# Editing a minibinder against the RimM PRC barrel domain

The site on the PRC barrel domain of ribosome maturation factor RimM, from Acidobacterium capsulatum, posed a mixed chemical problem. Prolines, aliphatic side chains and a phenylalanine lay beside acidic groups and exposed backbone, so a binder had to cover nonpolar surface while leaving polar atoms with partners or water. Every statement about binding here comes from computed structures, not measurements.

Target sequence: DQDAAYISDLIGCDVWDEAAGQRVGIVQDVDRQASHVDLLVVDCENGQRAEIPFVKAFLVKLDTTGKRITMRLPEGL

Starting binder sequence: MEEPTGEEEAEKMARVLARQYAKGSNMLEWFVKLFLEYLKLEPSLSDEEKKRLLKLYIEKSKERNPELVDVIMKVLNQ

The two are predicted to dock like this:
């Protein structure tokens, strides 16, 4: 249904950190368990797997057609 | 339907911190910063709500593993 389509649109998106002007990585999965807060599971370039809350506070731009999610994230990644 | 109060975010991010600690992640301080940035950026949260949610985040993290308090305090003291 709509939730499955929503999740499938996010998987494969490239996550971009606007504040750092850097690519974070590719969304591999969306973790929806036990919470209304969805987590983007992102494979980062450093080989680590990040879990980033998909919340409006962090979201700058969502382009599911172009497979890019632009977010404002803290430094130090 | 009621708007989120940030409690689900605090609990979810405490769970994330604990999971990352358990698997030996080298990004632990970044995950703490991620929750702090959420508190900073969320326009619906008053200063009082931010204090309460930070306390909740610490409490929920401690419940999962007391060693996580040291990680959180290190970031807060930077």
């Amino acid at each position: 249904d709509q939730d499955a389509a929503y999740i499938s649109d996010l998987i494969g998106c490239d996550v971009w950190d606007e504040a750092a002007g850097q690519r974070v990585g590719i969304v591999q999965d969306v973790d929806r368990q036990a919470s209304h807060v969805d987590l983007l599971v992102v494979d980062c370039e450093n080989g680590q797997r990040a879990e980033i809350p998909f919340v409006k506070a962090f979201l700058v731009k969502l382009d599911t057609t172009g497979k890019r999610i632009t977010m404002r994230l803290p430094e130090g990644l | 339907m009621e708007e989120p109060t940030g409690e689900e975010e605090a609990e979810k991010m405490a769970r994330v911190l604990a999971r990352q600690y358990a698997k030996g992640s080298n990004m632990l301080e970044w995950f703490v910063k991620l929750f702090l940035e959420y508190l900073k950026l969320e326009p619906s949260l008053s200063d009082e709500e931010k204090k309460r949610l930070l306390k909740l985040y610490i409490e929920k993290s401690k419940e999962r593993n007391p060693e996580l308090v040291d990680v959180i305090m290190k970031v807060l003291n930077q």

The binder's first helix ran past target Gln33, Val37, Leu39 and Glu51, and its second lay against target Pro53, Phe58 and Pro74. Each design was built on, and compared with, the best so far, called the baseline. All edits were to the binder.

## Lys12Ala/Arg19Lys

Lys12Ala/Arg19Lys left predicted binding about the same and was not retained. In the first helix, Lys12 had hydrogen-bonded to the backbone of target Gln33 and touched Ser35, Val37 and Leu39; alanine reached only Val37. Binder position 19 exchanged salt bridges with target Asp31 and Glu51 for a hydrogen bond to Gln33. A new salt bridge from binder Glu3 to target Lys56 may have compensated.

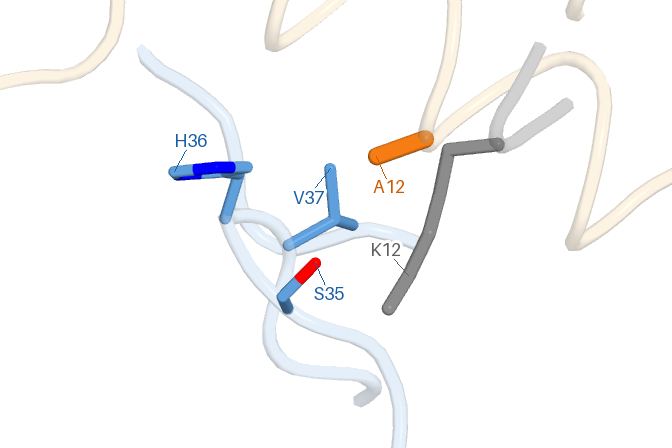
Lys12Ala near target Ser35, His36 and Val37, with the old binder overlaid on the new pose (old side chain gray, new orange, target blue). Each close-up shows one of several predicted models, with close polar atoms joined by dashes; the description keeps to bonds found in a majority of the models.

## Glu37Gln

Glu37Gln weakened the modelled interaction and was dropped. This second-helix residue stayed against target Phe58 and Pro74 and added a hydrogen bond to the Arg72 backbone. However, the binder shifted, and contacts made by its Glu8, Glu9 and Lys12 were lost, perhaps outweighing the local gain.

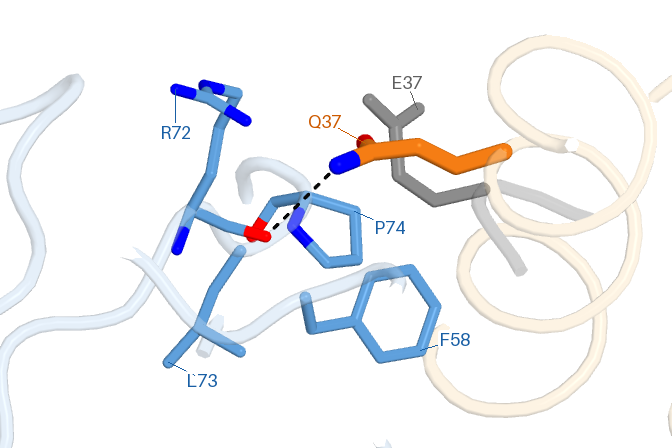
Glu37Gln beside target Phe58, Arg72 and Pro74.

## Lys12Leu/Lys33Trp

The Lys12Leu/Lys33Trp design was predicted to bind far worse and was set aside. Binder Lys12 had reached the target loop around Ser35, and binder Lys33 had rested on target Pro74. With both charges replaced by hydrophobic groups, the binder could not be placed reliably, leaving no contacts to explain the loss.

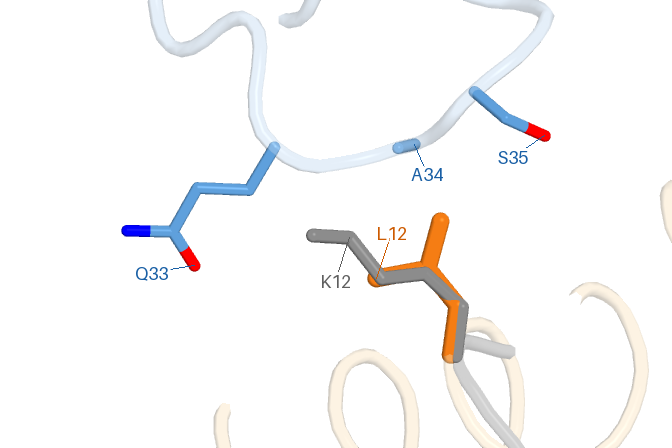
Lys12Leu near target Gln33, Ala34 and Ser35, with the old binder overlaid.

## Trp30Asp

Trp30Asp made the modelled interaction much weaker, so tryptophan stayed. From the second helix, its ring had contacted target Ile52, Leu73, Pro74, Gly76 and Leu77, with a hydrogen bond to the Pro74 backbone. The variant had no dependable binding geometry, probably because a small, charged aspartate could not cover that nonpolar patch.

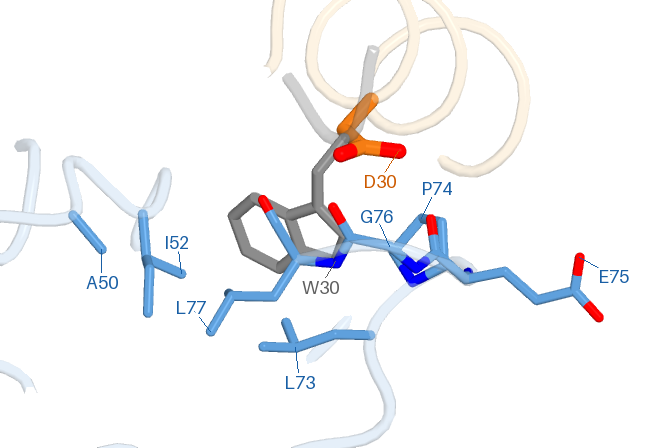
Trp30Asp among target Ile52, Leu73, Pro74 and Leu77.

## Lys12Asn/Asn26Ser

With Lys12Asn/Asn26Ser, predicted binding worsened and the baseline stood. Binder Asn12 kept only target Ser35, while Ser26, in the binder's connecting loop, grazed target Gln48, where asparagine had packed. The binder also moved. Since alanine had been tolerated at position 12 alongside Arg19Lys, lost reach there seemed an incomplete explanation.

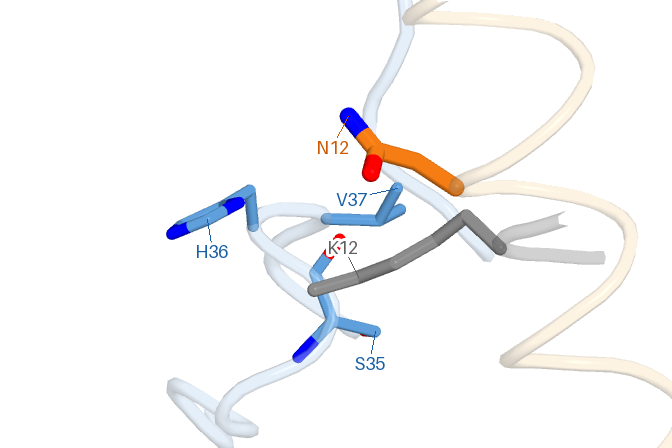
Lys12Asn near target Ser35, His36 and Val37, with the old binder overlaid.

## Glu37Phe/Leu41Trp

Glu37Phe/Leu41Trp was predicted to bind much worse and was discarded. Along the second helix, Glu37 had met target Phe58 and Pro74, and binder Leu41 had met target Ala57 and Phe58. Bulky rings a helical turn apart may have crowded this surface, though the complex was too uncertain to show it.

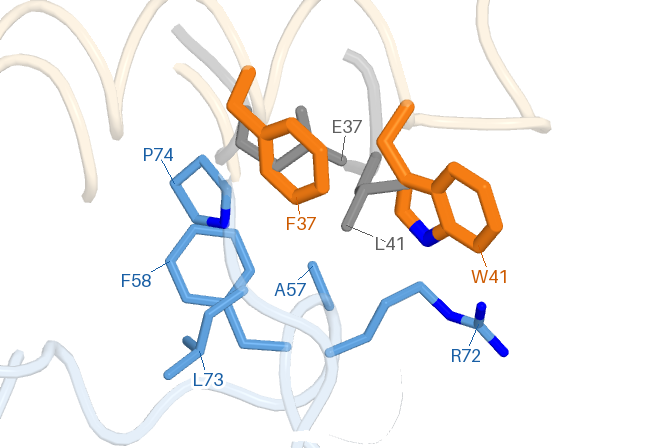
Glu37Phe/Leu41Trp with target Ala57, Phe58, Arg72 and Pro74.

## Val16Lys/Asn26Tyr

Val16Lys/Asn26Tyr sharply weakened the modelled interaction and was not kept. Val16, in the first helix, had nestled against target Leu39 and Glu51, and binder Asn26 against target Gln48. No trustworthy arrangement emerged. Burying a charge beside the leucine could have been costly, but so could enlarging the loop residue.

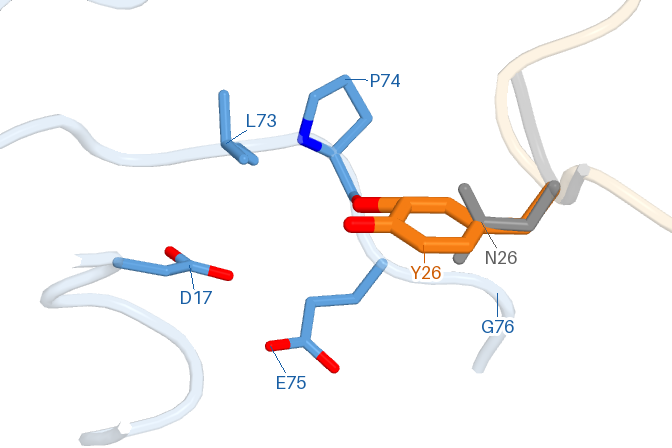
Asn26Tyr with target Asp17 and Leu73 through Gly76, with the old binder overlaid.

## Phe31Tyr/Glu37Gln

Phe31Tyr/Glu37Gln was predicted to bind better and became the baseline. In the second helix, Phe31 had lain against target Ala50 and Glu51; tyrosine instead hydrogen-bonded to the Glu51 backbone. Binder Gln37 touched target Phe58 but no longer Pro74. Because Glu37Gln alone had been unfavorable, the gain pointed to tyrosine, whose hydroxyl plausibly satisfied an exposed backbone group.

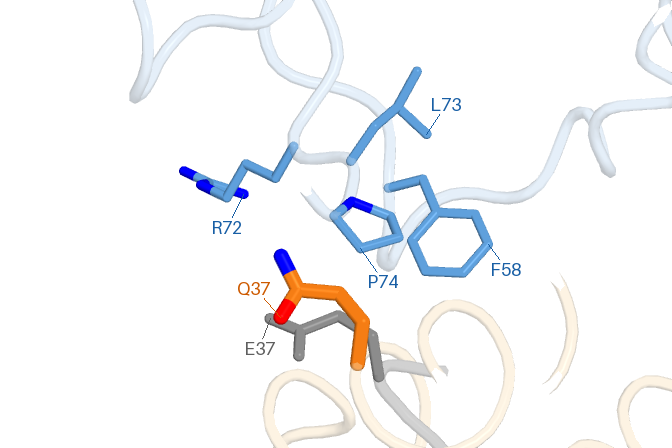
Glu37Gln in this paired design, beside target Phe58, Arg72 and Pro74.

## Met27Asn

Met27Asn strengthened the modelled interaction and joined Phe31Tyr/Glu37Gln in the baseline. The loop methionine had contacted target Gln48, Ala50 and Leu77, whereas asparagine only brushed Gln48 and Leu77, so local contacts did not explain the gain. Elsewhere, binder Lys12 acquired a hydrogen bond to the backbone of target Asp38, which may have contributed.

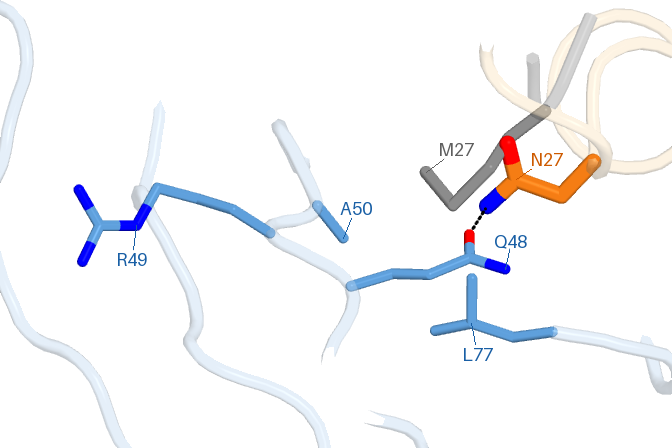
Met27Asn near target Gln48, Ala50 and Leu77.

## Asn26Lys/Gln37Ala

Predicted binding fell steeply with Asn26Lys/Gln37Ala, and neither edit was retained. Binder position 26 lost its hydrogen bond to target Gln48 and found no stable replacement. In the current baseline, binder Gln37 had contacted target Phe58 and Pro74 and bonded to the Arg72 backbone; alanine scarcely reached Phe58. The binder shifted, and either loss could have mattered.

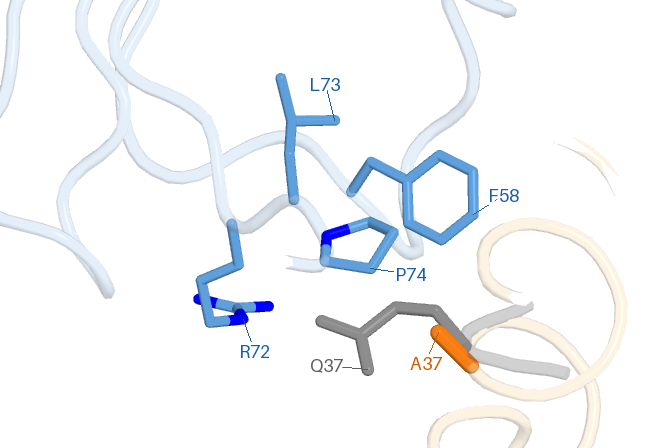
Gln37Ala beside target Phe58, Arg72 and Pro74.

## Arg19Lys/Leu34Ala

Arg19Lys/Leu34Ala was predicted to bind about as well as the baseline, which stayed in place. Binder position 19 traded a salt bridge with target Glu51 for bridges with Asp31 and Asp38. In the second helix, Ala34 kept target Phe58 but lost leucine's contacts with Pro53 and Pro74. Either that packing was dispensable or the new charge pairing offset it.

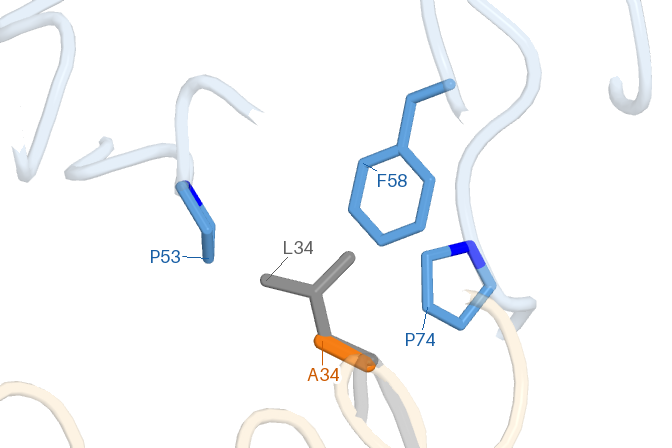
Leu34Ala near target Pro53, Phe58 and Pro74, with the old binder overlaid.

## Lys33Leu/Leu34Trp

Lys33Leu/Leu34Trp left the modelled interaction far weaker and was rejected. Both original residues had touched target Pro74, with binder Leu34 also meeting target Pro53 and Phe58. The variant's placement was unresolved. Given the earlier tolerance of alanine at position 34, crowding by tryptophan was plausible, although losing binder Lys33 might also have hurt.

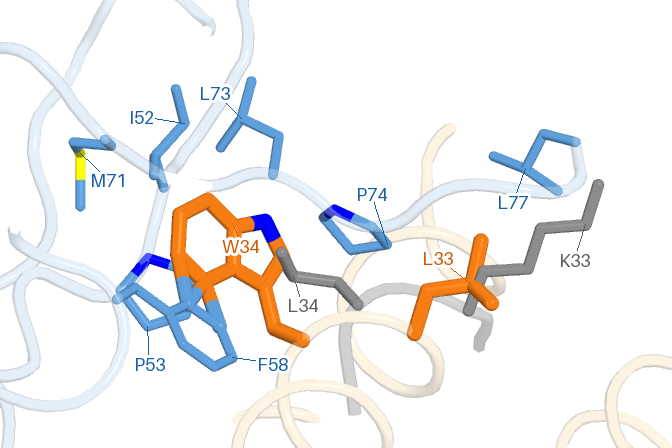
Lys33Leu/Leu34Trp with target Ile52, Pro53, Phe58 and Pro74.

## Arg19Trp

The Arg19Trp design was predicted to bind far worse and went no further. A hydrogen bond replaced the salt bridge to target Glu51, and binder Lys12 lost its backbone bond to target Asp38. Both designs with lysine at position 19 had held level, suggesting that this acidic patch suited a flexible cation better than a bulky neutral ring.

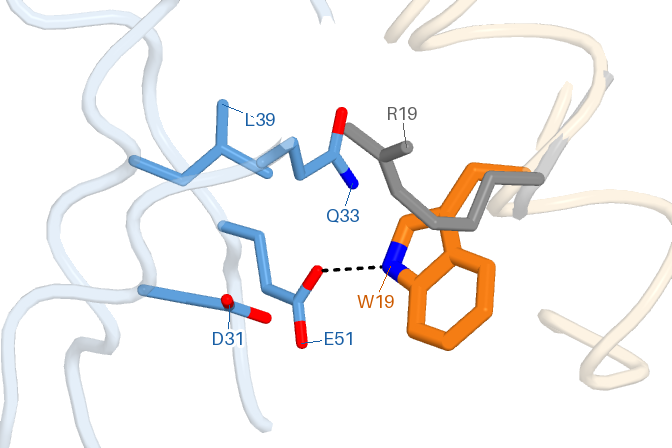
Arg19Trp near target Asp31, Gln33, Leu39 and Glu51, with the old binder overlaid.

## Met1Tyr/Tyr31Ala

With Met1Tyr/Tyr31Ala the modelled interaction became much weaker, and the baseline was kept. The binder's first residue had no lasting target contact before or after. Alanine at position 31 gave up the backbone hydrogen bond to target Glu51 without a substitute, and the binder moved. Removing Tyr31 was the likelier cause, though it was not tested alone.

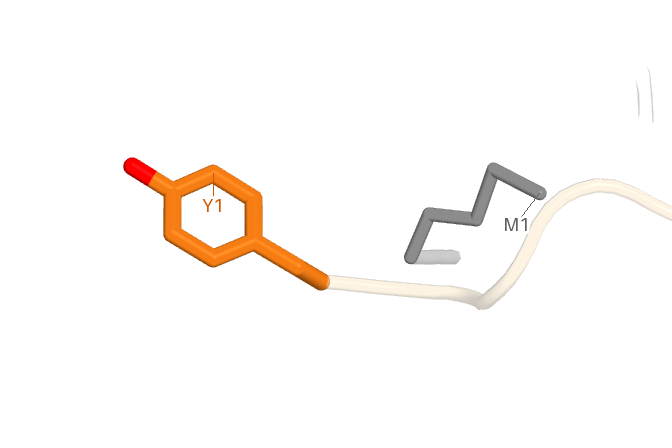
Met1Tyr with the old binder overlaid and no target residue close enough to draw.

## Met1Ile/Leu41Val

Met1Ile/Leu41Val was predicted to bind worse and was not adopted. The binder's first residue again stayed unengaged. Binder Leu41 had leaned on target Ala57 and Arg72, while valine only skimmed Ala57. Its shorter reach or lower helix preference may have been responsible.

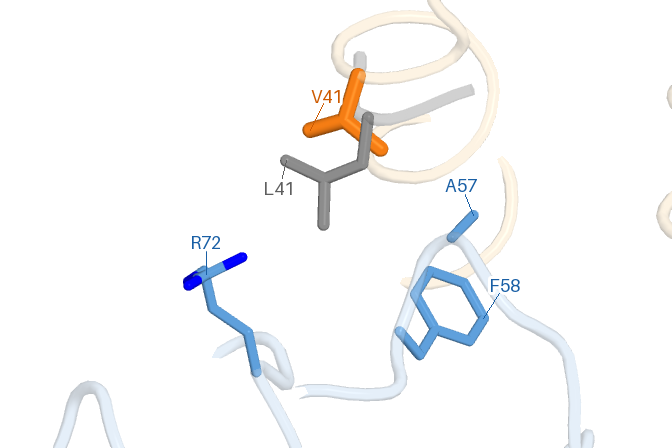
Leu41Val beside target Ala57, Phe58 and Arg72.

## Glu2Asn/Glu9Phe

Glu2Asn/Glu9Phe made the modelled interaction stronger, and both edits were kept. In the first helix, Glu9 had hardly reached target Pro53 and Val55; phenylalanine covered both, along with Val37 and Phe58. Binder position 2 switched from a backbone hydrogen bond with target His36 to packing against it. Replacing a carboxylate with a ring over nonpolar surface probably helped, but neither edit was isolated.

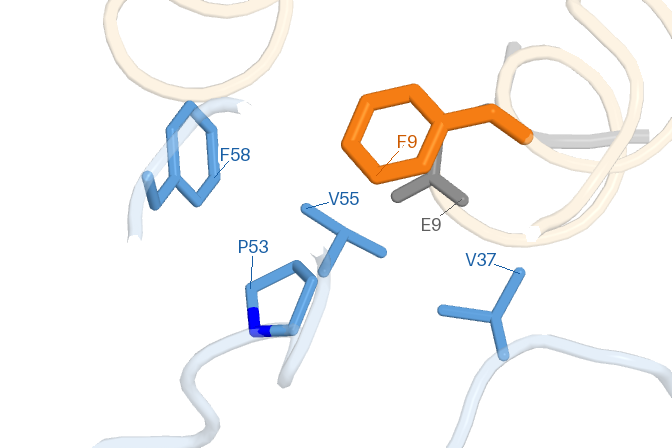
Glu9Phe among target Val37, Pro53, Val55 and Phe58.

## Glu2Asn/Glu9Phe/Met27Asn/Phe31Tyr/Glu37Gln

The best design overall carried these edits together. It was predicted to bind far better than the start, with a confidently modelled interface.

Final binder sequence: MNEPTGEEFAEKMARVLARQYAKGSNNLEWYVKLFLQYLKLEPSLSDEEKKRLLKLYIEKSKERNPELVDVIMKVLNQ

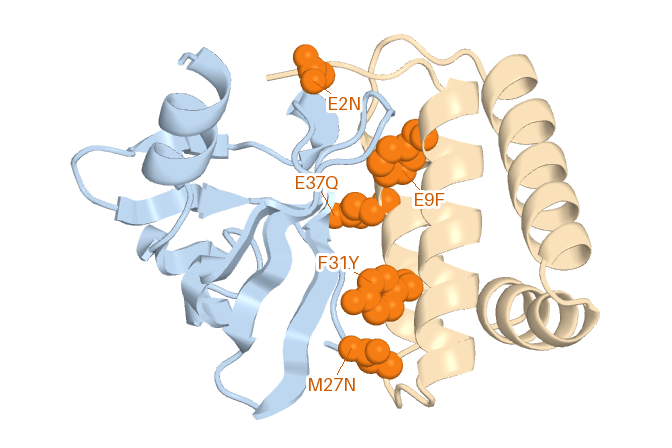
The final complex, with the target pale blue, the binder pale orange and side chains that differ from the start as orange spheres.

## What the predictions favored

The predictions favored aromatic rings matched to particular surfaces: binder Trp30 over target Ile52, Pro74 and Leu77, and binder Tyr31 at target Glu51, each also hydrogen-bonding to backbone. Binder Phe9, introduced with Asn2, suited the nonpolar patch around target Pro53 and Val55.

Around these rings, the favored binder had arginine or lysine at position 19 facing the target's acids, asparagine at loop positions 26 and 27, and leucine at 41. Glutamine at 37 reached target Phe58 and Arg72, but was no improvement alone. Binder positions 12 and 34 tolerated alanine alongside Arg19Lys.

The clearest things to avoid were aspartate at binder position 30 and tryptophan at 19. Paired edits also cautioned, less specifically, against a charge at 16, truncation at 31, 37 or 41, and extra aromatic bulk at 33, 34, 37 or 41, on the helix facing target Phe58 and Pro74.